The target is elongation factor 1-beta from the TACK group of archaea.

Target sequence: MDKMARLIVTVKIMPSDINVNLKDVYEQLKSTLPKEYSVLNYEIVPIAFGLKSLLVNISMPEEKEGGTSELEDIISNMDNVQSVEVLRVSRTF

Starting nanobody, numbered sequentially along the chain: QVQLQESGGGLVAAGGSLRLSCAASGNIGIILYTGWYRQAPGKERELVASINSDGKLNYADSVKGRFTISRDNAKNTVYLAMASLKPEDTAVYYCAALIRQPRPGRPDRYRVNLYWGQGTQVTVSS

Co-folded model of the target and the binder:
Amino acid sequence: MDKMARLIVTVKIMPSDINVNLKDVYEQLKSTLPKEYSVLNYEIVPIAFGLKSLLVNISMPEEKEGGTSELEDIISNMDNVQSVEVLRVSRTF
Amino acid sequence: QVQLQESGGGLVAAGGSLRLSCAASGNIGIILYTGWYRQAPGKERELVASINSDGKLNYADSVKGRFTISRDNAKNTVYLAMASLKPEDTAVYYCAALIRQPRPGRPDRYRVNLYWGQGTQVTVSS
Repeated sequence: MDKMARLIVTVKIMPSDINVNLKDVYEQLKSTLPKEYSVLNYEIVPIAFGLKSLLVNISMPEEKEGGTSELEDIISNMDNVQSVEVLRVSRTF
Repeated sequence: QVQLQESGGGLVAAGGSLRLSCAASGNIGIILYTGWYRQAPGKERELVASINSDGKLNYADSVKGRFTISRDNAKNTVYLAMASLKPEDTAVYYCAALIRQPRPGRPDRYRVNLYWGQGTQVTVSS
């Protein structure tokens, strides 16, 4: 039986307002997620009128029941988060 | 659930003038920013002009002194007066609005949504 692989999930997080500090959202995400998730890195991407998005790469177990549903629920319920979108899911070896 | 409709584009000779209009309709919350972006063939969409809720104006350097943004809050309409047009101003012009609205299911909480119009073509002939 092989040991489980991990997934790398890229999420796009939209803040609830343009004055939200996305670095703070990133730090809150790291402290909020259950231990089975690892937050790897982030990028802040300008959109329009000073609105920016937060892209985060997150490692999770491949065998997680429900796939990315728990991750999305946790993120979407965070303070200062308008929405979350999964952009990509990649397997690691 | 906000619609933005541009009008006023067209073909104009270099040195000419055009006035673009953008009417917002629907469940309009608080407009934080509104304004115009443009996209020329082969180029990325760029800010042309914006106005915020406090009335602060911002212009791209390439249009300063030639373009004027204004708004009519009673009509939920923003305008772009374009003068001294150059062939380099040829692009599709997009109206955009950044609007704070109540969250669905959480009416005591707010979120910010970005809306775009469909675009209007401006072509400046030499």

Nothing here has been tested at the bench; the structures and the effects of every mutation are computed predictions.

### Variant 1: T34R

This mutation replaced Thr34, in CDR1 of the binder, with arginine. The threonine only grazed the target's Phe49, so a small polar side chain at the edge of the contact gave way to a long, positively charged one.

The variant was more likely to bind, by the model, and T34R was carried into the parent sequence. Arg34 still only brushed Phe49, so the listed contacts don't explain the gain.

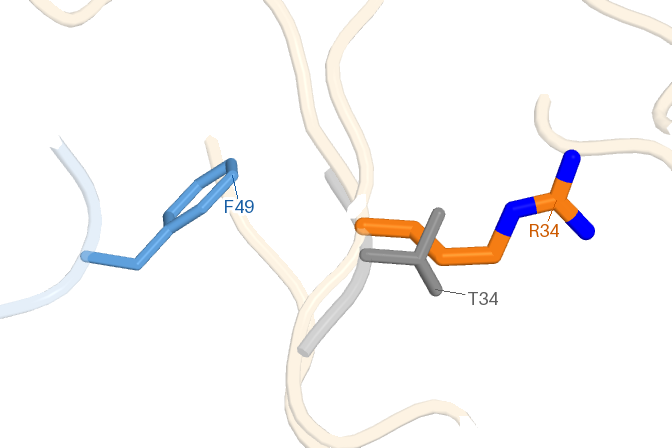
Close-up of T34R, with the old side chain in gray, the new one in orange and the target's Phe49 in blue. These views use one predicted model apiece and draw its polar contacts as dashes; the text goes by what most predictions agree on, which may be fewer bonds.

### Variant 2: Y33V and R100L

Two binder residues changed together. Tyr33 in CDR1 packed against the target's Phe49, and Arg100 in CDR3 formed a salt bridge with the target's Asp17. Valine and leucine took their places.

Predicted affinity fell sharply, so the parent sequence stayed as it was. Val33 kept some packing on Phe49, but Leu100 had no lasting contact with the target. The binder also shifted, and Leu98 lost its packing on Ile18. Leucine cannot replace a charge pair, and valine offers less surface than tyrosine. Either loss could have contributed, and this pair can't separate them.

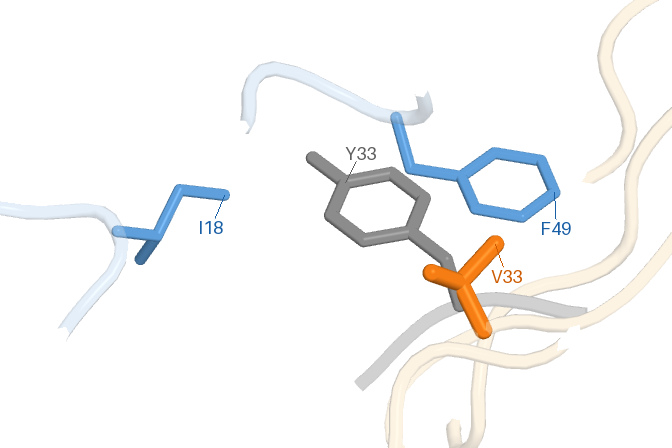
Close-up of Y33V beside the target's Ile18 and Phe49.

### Variant 3: R34E and L57I

R34E reversed the charge at the CDR1 position that grazed Phe49. L57I, in CDR2, exchanged one aliphatic side chain for another at a site with no lasting target contact.

The model saw essentially no change in binding, and neither mutation was kept. Glu34 touched Phe49 as lightly as Arg34 had, and Ile57 remained out of contact. The likely reason is that neither side chain had much of an interaction to lose.

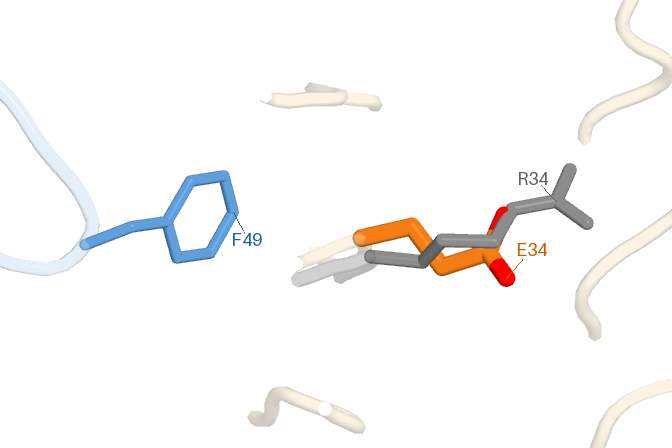
Close-up of R34E, with the target's Phe49 drawn.

### Variant 4: S50Q

Ser50, in CDR2, packed on the target's Phe49. Glutamine is longer but, like serine, polar and uncharged.

Predicted affinity was about level with that of the parent sequence, which remained in place. Gln50 still packed on Phe49, although Leu98 elsewhere lost its contact with Leu51. Keeping the local packing probably helped to offset that loss.

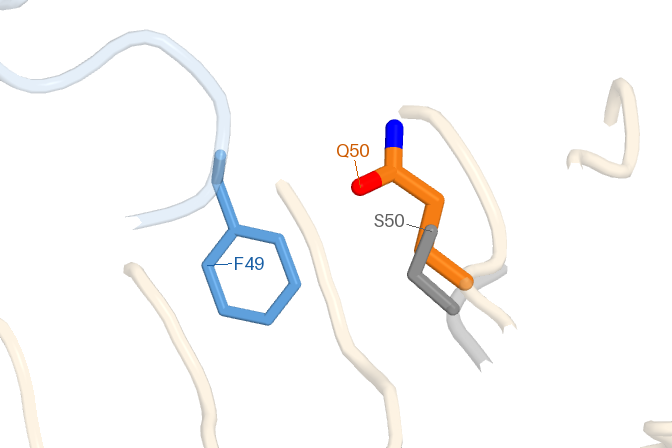
Close-up of S50Q against the target's Phe49.

### Variant 5: G35Y

Gly35, in CDR1, sat close enough to graze Phe49 but has no side chain. The mutation put a large aromatic ring there.

The variant was far less likely to bind, by the model, and was dropped. No reliable placement of the binder on the target emerged, so no new contacts can be described. A plausible reading is that the ring was too bulky for a spot where the parent sequence had only glycine.

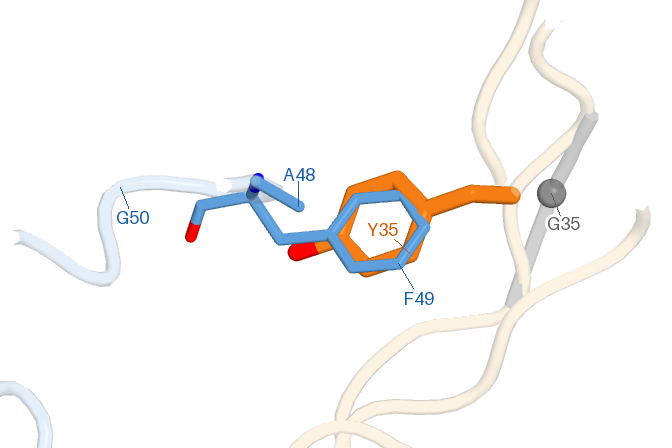
Close-up of G35Y laid onto the earlier design's pose, with the target's Ala48, Phe49 and Gly50 drawn.

### Variant 6: A96K and R111W

Both mutations were in CDR3. Ala96 packed its small apolar side chain on Phe49, while Arg111 lay against the target's Ser16 and Gln82. Lysine brought length and charge to the first site; tryptophan removed a charge and added a large aromatic group at the second.

The double variant badly underperformed in silico, leaving the parent sequence unchanged. The model could not settle on a bound arrangement. A charged lysine beside Phe49 is one plausible problem, but the pair doesn't show which mutation did the damage.

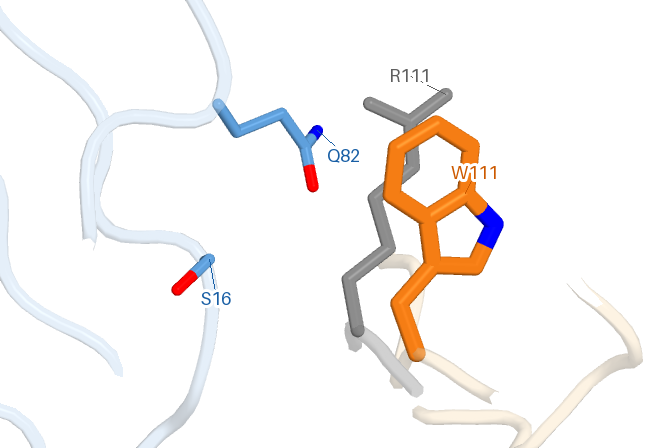
Close-up of R111W laid onto the earlier design's pose, with the target's Ser16 and Gln82 drawn.

### Variant 7: R34E

Here the charge reversal from the third variant was tried without L57I. Arg34 was still making only slight contact with Phe49.

The mutation left predicted binding roughly where it was, and arginine stayed in the parent sequence. Glu34 made the same light contact. With so little interaction at this site, even the sign of the charge seemed to matter little.

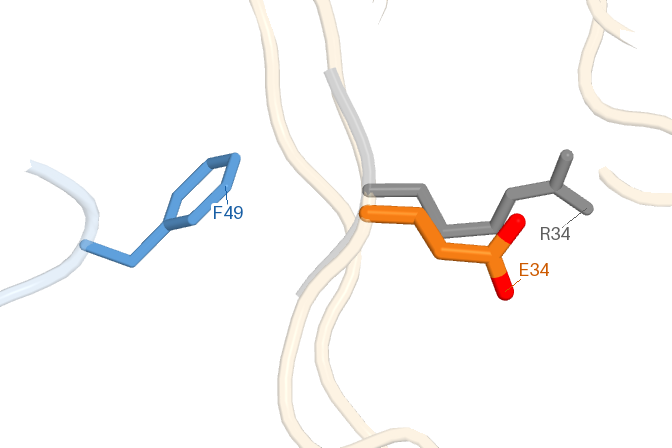
Close-up of R34E on its own, with the target's Phe49 drawn.

### Variant 8: G35R

This mutation returned to Gly35, the CDR1 residue grazing Phe49, and installed a long, charged side chain.

It was predicted to weaken binding severely, and glycine was retained. As with G35Y, no dependable bound pose was found. Tyrosine and arginine differ greatly in chemistry but are both large, so size is the likelier common problem.

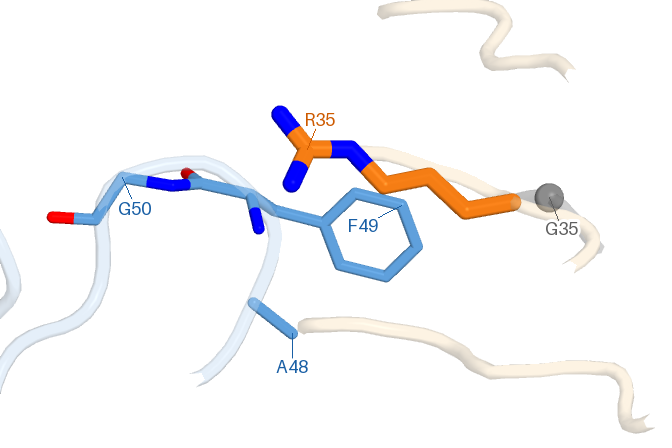
Close-up of G35R laid onto the earlier design's pose, with the target's Ala48, Phe49 and Gly50 drawn.

### Variant 9: V112Y and L114H

Val112 and Leu114 are both in CDR3. The backbone of Val112 hydrogen-bonded with the backbone of the target's Ser16, and the residue also packed on Asp17. Leu114 packed on Ala48, Phe49 and Leu51. The mutations introduced a bulkier aromatic residue and a more polar one.

Predicted affinity dropped by a large margin, and neither was adopted. The binding mode became uncertain, so the fate of the old contacts is unknown. Histidine is a poorer match than leucine for an apolar surface, which may have contributed, but the two effects remain entangled.

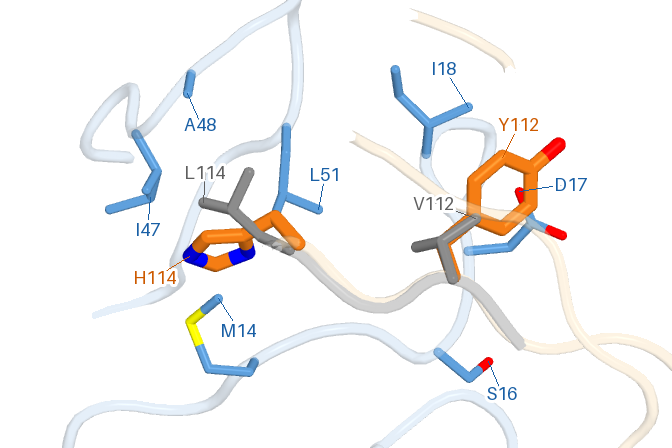
Close-up of V112Y and L114H laid onto the earlier design's pose, with the target's Met14, Ser16, Asp17, Ile18, Ile47, Ala48 and Leu51 drawn.

### Variant 10: G35L

The third mutation at Gly35 introduced leucine, which is apolar and smaller than either tyrosine or arginine. The glycine it replaced only skimmed Phe49.

By the model, the variant was about as likely to bind as the parent sequence, which was kept. The binder sat differently on the target, with Leu35 lightly touching Ile18 and Leu51. Its more modest size may explain why it was tolerated, though only with a changed pose.

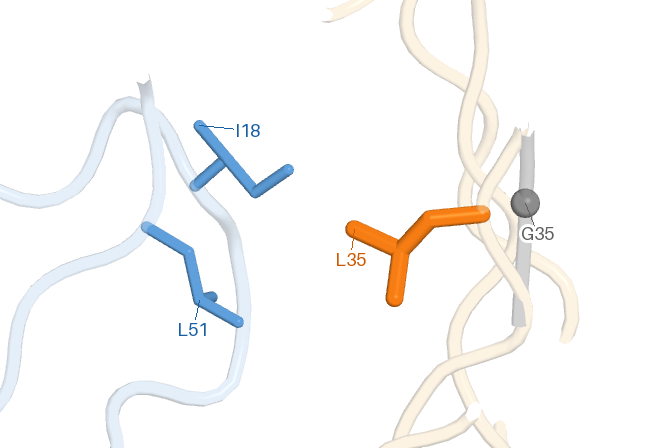
Close-up of G35L, with the old binder laid onto the new pose and the target's Ile18 and Leu51 drawn.

### Variant 11: L98K

Leu98, in CDR3, packed on the target's Ile18, Phe49 and Leu51. Lysine kept a long side chain there but ended it in a positive charge.

This variant was far less likely to bind, by the model, and leucine stayed. No trustworthy pose was recovered. Because this was a single mutation, the drop belongs to position 98, and the likely cause is a charge placed against an apolar patch.

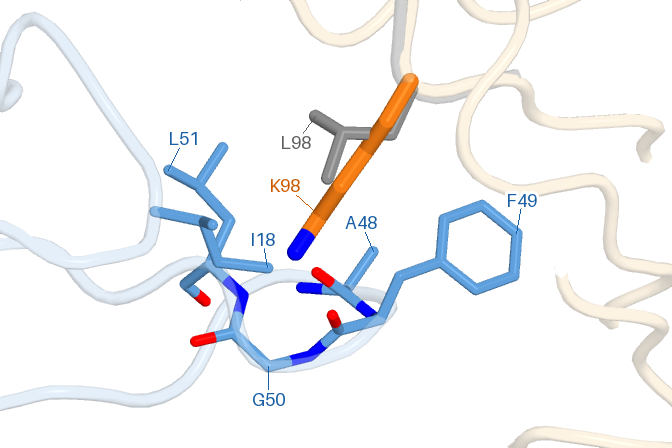
Close-up of L98K laid onto the earlier design's pose, with the target's Ile18, Ala48, Phe49, Gly50 and Leu51 drawn.

### Variant 12: S50R and L98M

Ser50 packed on Phe49, and Leu98 covered Ile18, Phe49 and Leu51. Arginine replaced the serine, while methionine kept position 98 apolar.

The pair neither strengthened nor weakened predicted binding appreciably, so the parent sequence carried on. Arg50 packed on Phe49 and its side chain hydrogen-bonded to that residue's backbone. Met98 packed on Ile47, Ala48, Phe49 and Leu51. As the binder shifted, Leu32 gained contact with Gln82 and Tyr33 with Ile18, but Arg100 lost its salt bridge with Asp17, and Tyr37 and Arg111 lost packing. These gains and losses may have balanced out.

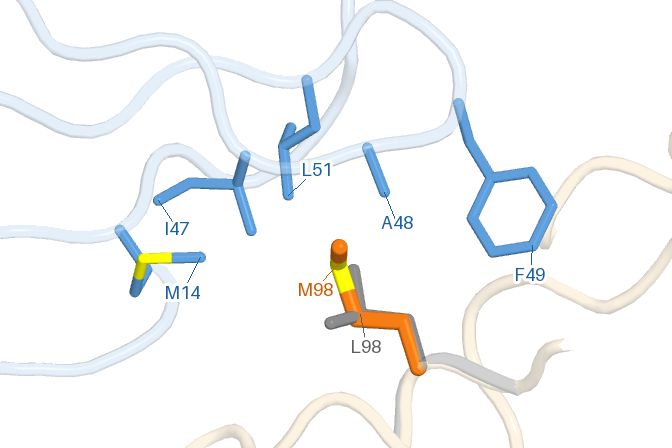
Close-up of L98M, with the old binder laid onto the new pose and the target's Met14, Ile47, Ala48, Phe49 and Leu51 drawn.

### Variant 13: Y33F and L98R

Tyr33 packed on Phe49, and Leu98 on Ile18, Phe49 and Leu51. Y33F removed only a hydroxyl group, whereas L98R put a positive charge into the apolar contact.

The double variant fell far behind the parent sequence in silico and was discarded. Its bound pose could not be assigned with confidence. L98R is the likelier culprit, given the result with L98K, but Y33F was never tested alone.

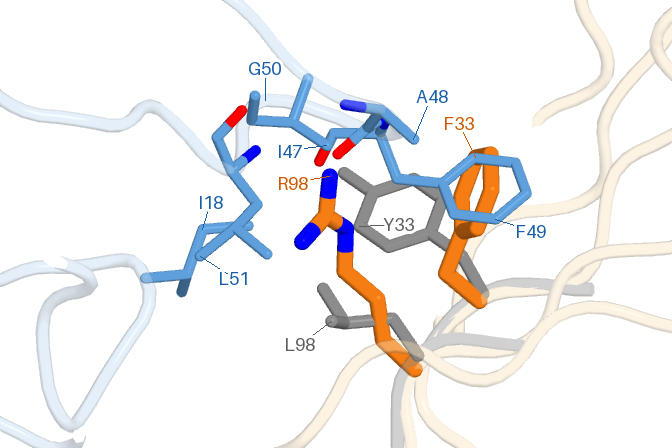
Close-up of Y33F and L98R laid onto the earlier design's pose, with the target's Ile18, Ile47, Ala48, Phe49, Gly50 and Leu51 drawn.

### Variant 14: L32F

Leu32, in CDR1, had no lasting contact with the target in the parent sequence. Phenylalanine replaced it with a larger, aromatic side chain.

The mutation was predicted to strengthen binding, and L32F joined T34R in the parent sequence. Phe32 packed on Ser16, Leu51 and Gln82. The binder shifted too: Tyr33's side chain hydrogen-bonded to the backbone of Ile18, Leu47 reached Phe49, and Leu98 exchanged Ile18 for Ile47. Arg100's salt bridge with Asp17 was lost, as was Tyr37's packing on Ala48. The added aromatic surface probably outweighed those losses.

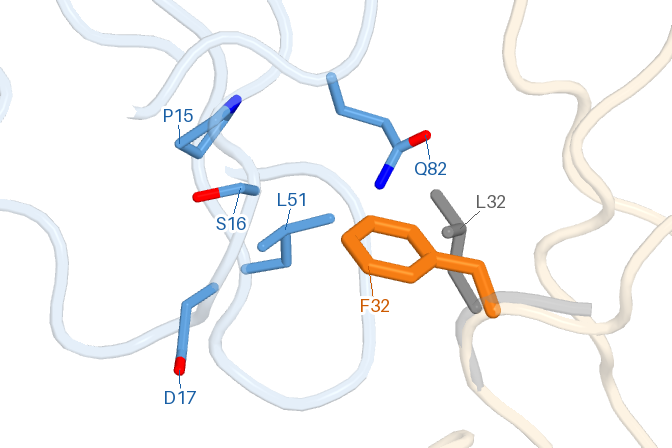
Close-up of L32F, with the old binder laid onto the new pose and the target's Pro15, Ser16, Asp17, Leu51 and Gln82 drawn.

### Variant 15: R34V and R109T

Arg34 still only grazed Phe49. Arg109, in CDR3, formed a salt bridge with the target's Asp73. Valine and threonine removed both positive charges.

Predicted affinity hardly moved, and both arginines were retained. Val34 touched Phe49 lightly, but Thr109 had no steady contact, and Tyr33 lost its hydrogen bond to Ile18. The contacts don't explain why losing a salt bridge cost so little; perhaps it contributed only modestly.

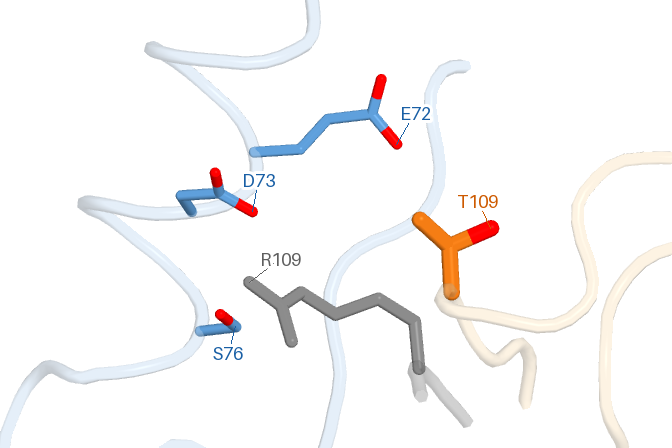
Close-up of R109T, with the target's Glu72, Asp73 and Ser76 drawn.

### Variant 16: F32A and L98M

Phe32 packed on Ser16, Leu51 and Gln82, and Leu98 on Ile47, Phe49 and Leu51. Alanine cut the first side chain short, while methionine preserved apolar character at the second.

Binding was predicted to weaken greatly, so the parent sequence kept both residues. Ala32 made no steady contact, and Met98 no longer reached Ile47. The pose moved, costing Tyr33's hydrogen bond to Ile18 and Arg109's salt bridge with Asp73. Loss of the aromatic ring is a reasonable suspect, but F32A was not isolated.

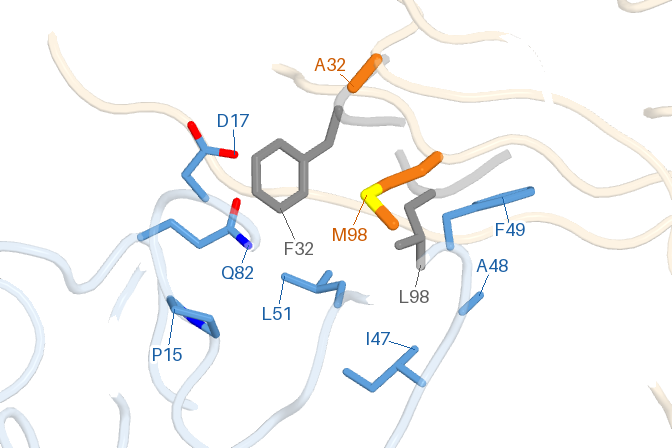
Close-up of F32A and L98M, with the target's Pro15, Asp17, Ile47, Ala48, Phe49, Leu51 and Gln82 drawn.

### Variant 17: R34E

The charge reversal at Arg34 was repeated, now with Phe32 present. The arginine's only noted contact was still a slight one with Phe49.

The model again found no meaningful difference, and the parent sequence was unchanged. Glu34 made a similarly faint contact, consistent with a site that contributes little directly.

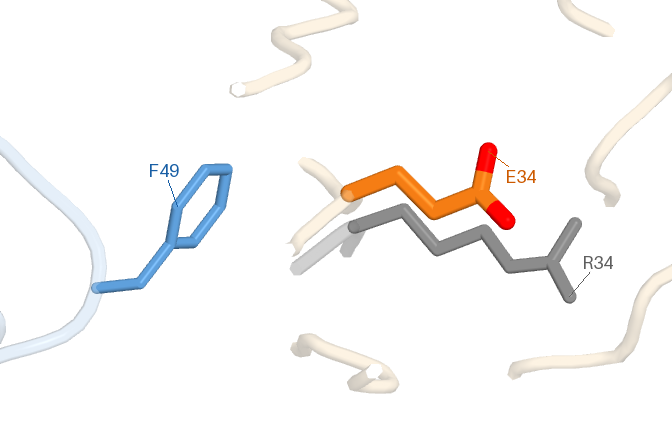
Close-up of R34E in the parent containing Phe32, with the target's Phe49 drawn.

### Variant 18: R100K and R103I

Both residues are in CDR3. Arg100 packed on Gln82 and hydrogen-bonded to it, while Arg103 formed a salt bridge with Glu72. Lysine preserved the positive charge at 100; isoleucine replaced charge with apolar surface at 103.

The pair outperformed the parent sequence in silico, and both mutations were adopted. Lys100's side chain hydrogen-bonded to the backbone of Gln82, and Ile103 packed on Glu85. The salt bridge from position 103 was gone, as was Tyr33's hydrogen bond to Ile18. The contacts don't clearly account for the improvement, nor can it be assigned to either mutation.

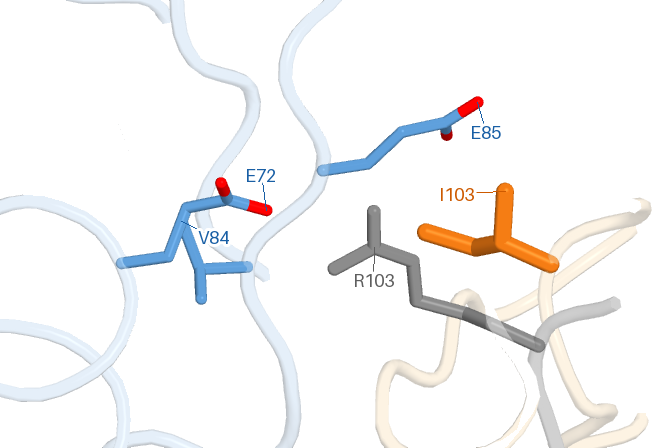
Close-up of R103I, with the target's Glu72, Val84 and Glu85 drawn.

### The final design and what this target wants

The last parent sequence was the best overall, combining T34R, L32F, R100K and R103I. By the model, it was far more likely to bind than the starting nanobody.

Final sequence: QVQLQESGGGLVAAGGSLRLSCAASGNIGIIFYRGWYRQAPGKERELVASINSDGKLNYADSVKGRFTISRDNAKNTVYLAMASLKPEDTAVYYCAALIKQPIPGRPDRYRVNLYWGQGTQVTVSS

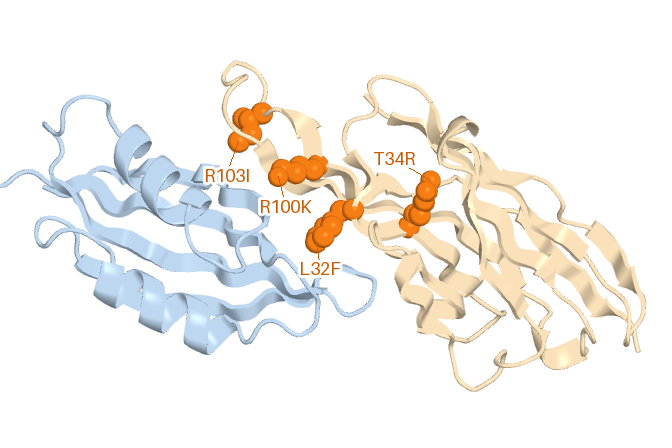
The whole final complex, with the target in pale blue, the binder in pale orange and the side chains that differ from the start shown as orange spheres.

The predictions favor a binder built around the target's Phe49. In the final model, Tyr33, Tyr37, Leu47, Ser50, Ala96 and Leu98 all packed on it. Position 98 should stay apolar: lysine alone was heavily penalized, and arginine failed within a pair. Methionine had mixed results, always alongside another mutation.

Position 32 favors phenylalanine, which can cover Ser16, Leu51 and Gln82. Position 35 is best left as glycine; leucine was tolerated in a different pose, but tyrosine and arginine were not. Tyr33 is worth keeping, though both of its replacements were tested only in pairs. Similar caution applies to Ala96, Arg111, Val112 and Leu114, whose mutations came in two damaging pairs.

Positive side chains suit the acidic patch formed by Glu72, Asp73 and Glu85, where Arg106, Arg109 and Arg111 formed salt bridges in the final model. Not every such contact is indispensable: R109T, paired with R34V, changed little, and R103I was part of a favorable pair. Lys100 also appears suitable beside Gln82, with the same doubt about shared credit.

Position 34 offers freedom. Arginine improved on threonine, yet glutamate matched arginine, so positive charge is not a requirement there. Position 50 also accepted glutamine, and arginine when paired with L98M. Overall, the predictions favor preserving the apolar center, filling position 32 with an aromatic ring, and avoiding charge at 98 or large side chains at 35.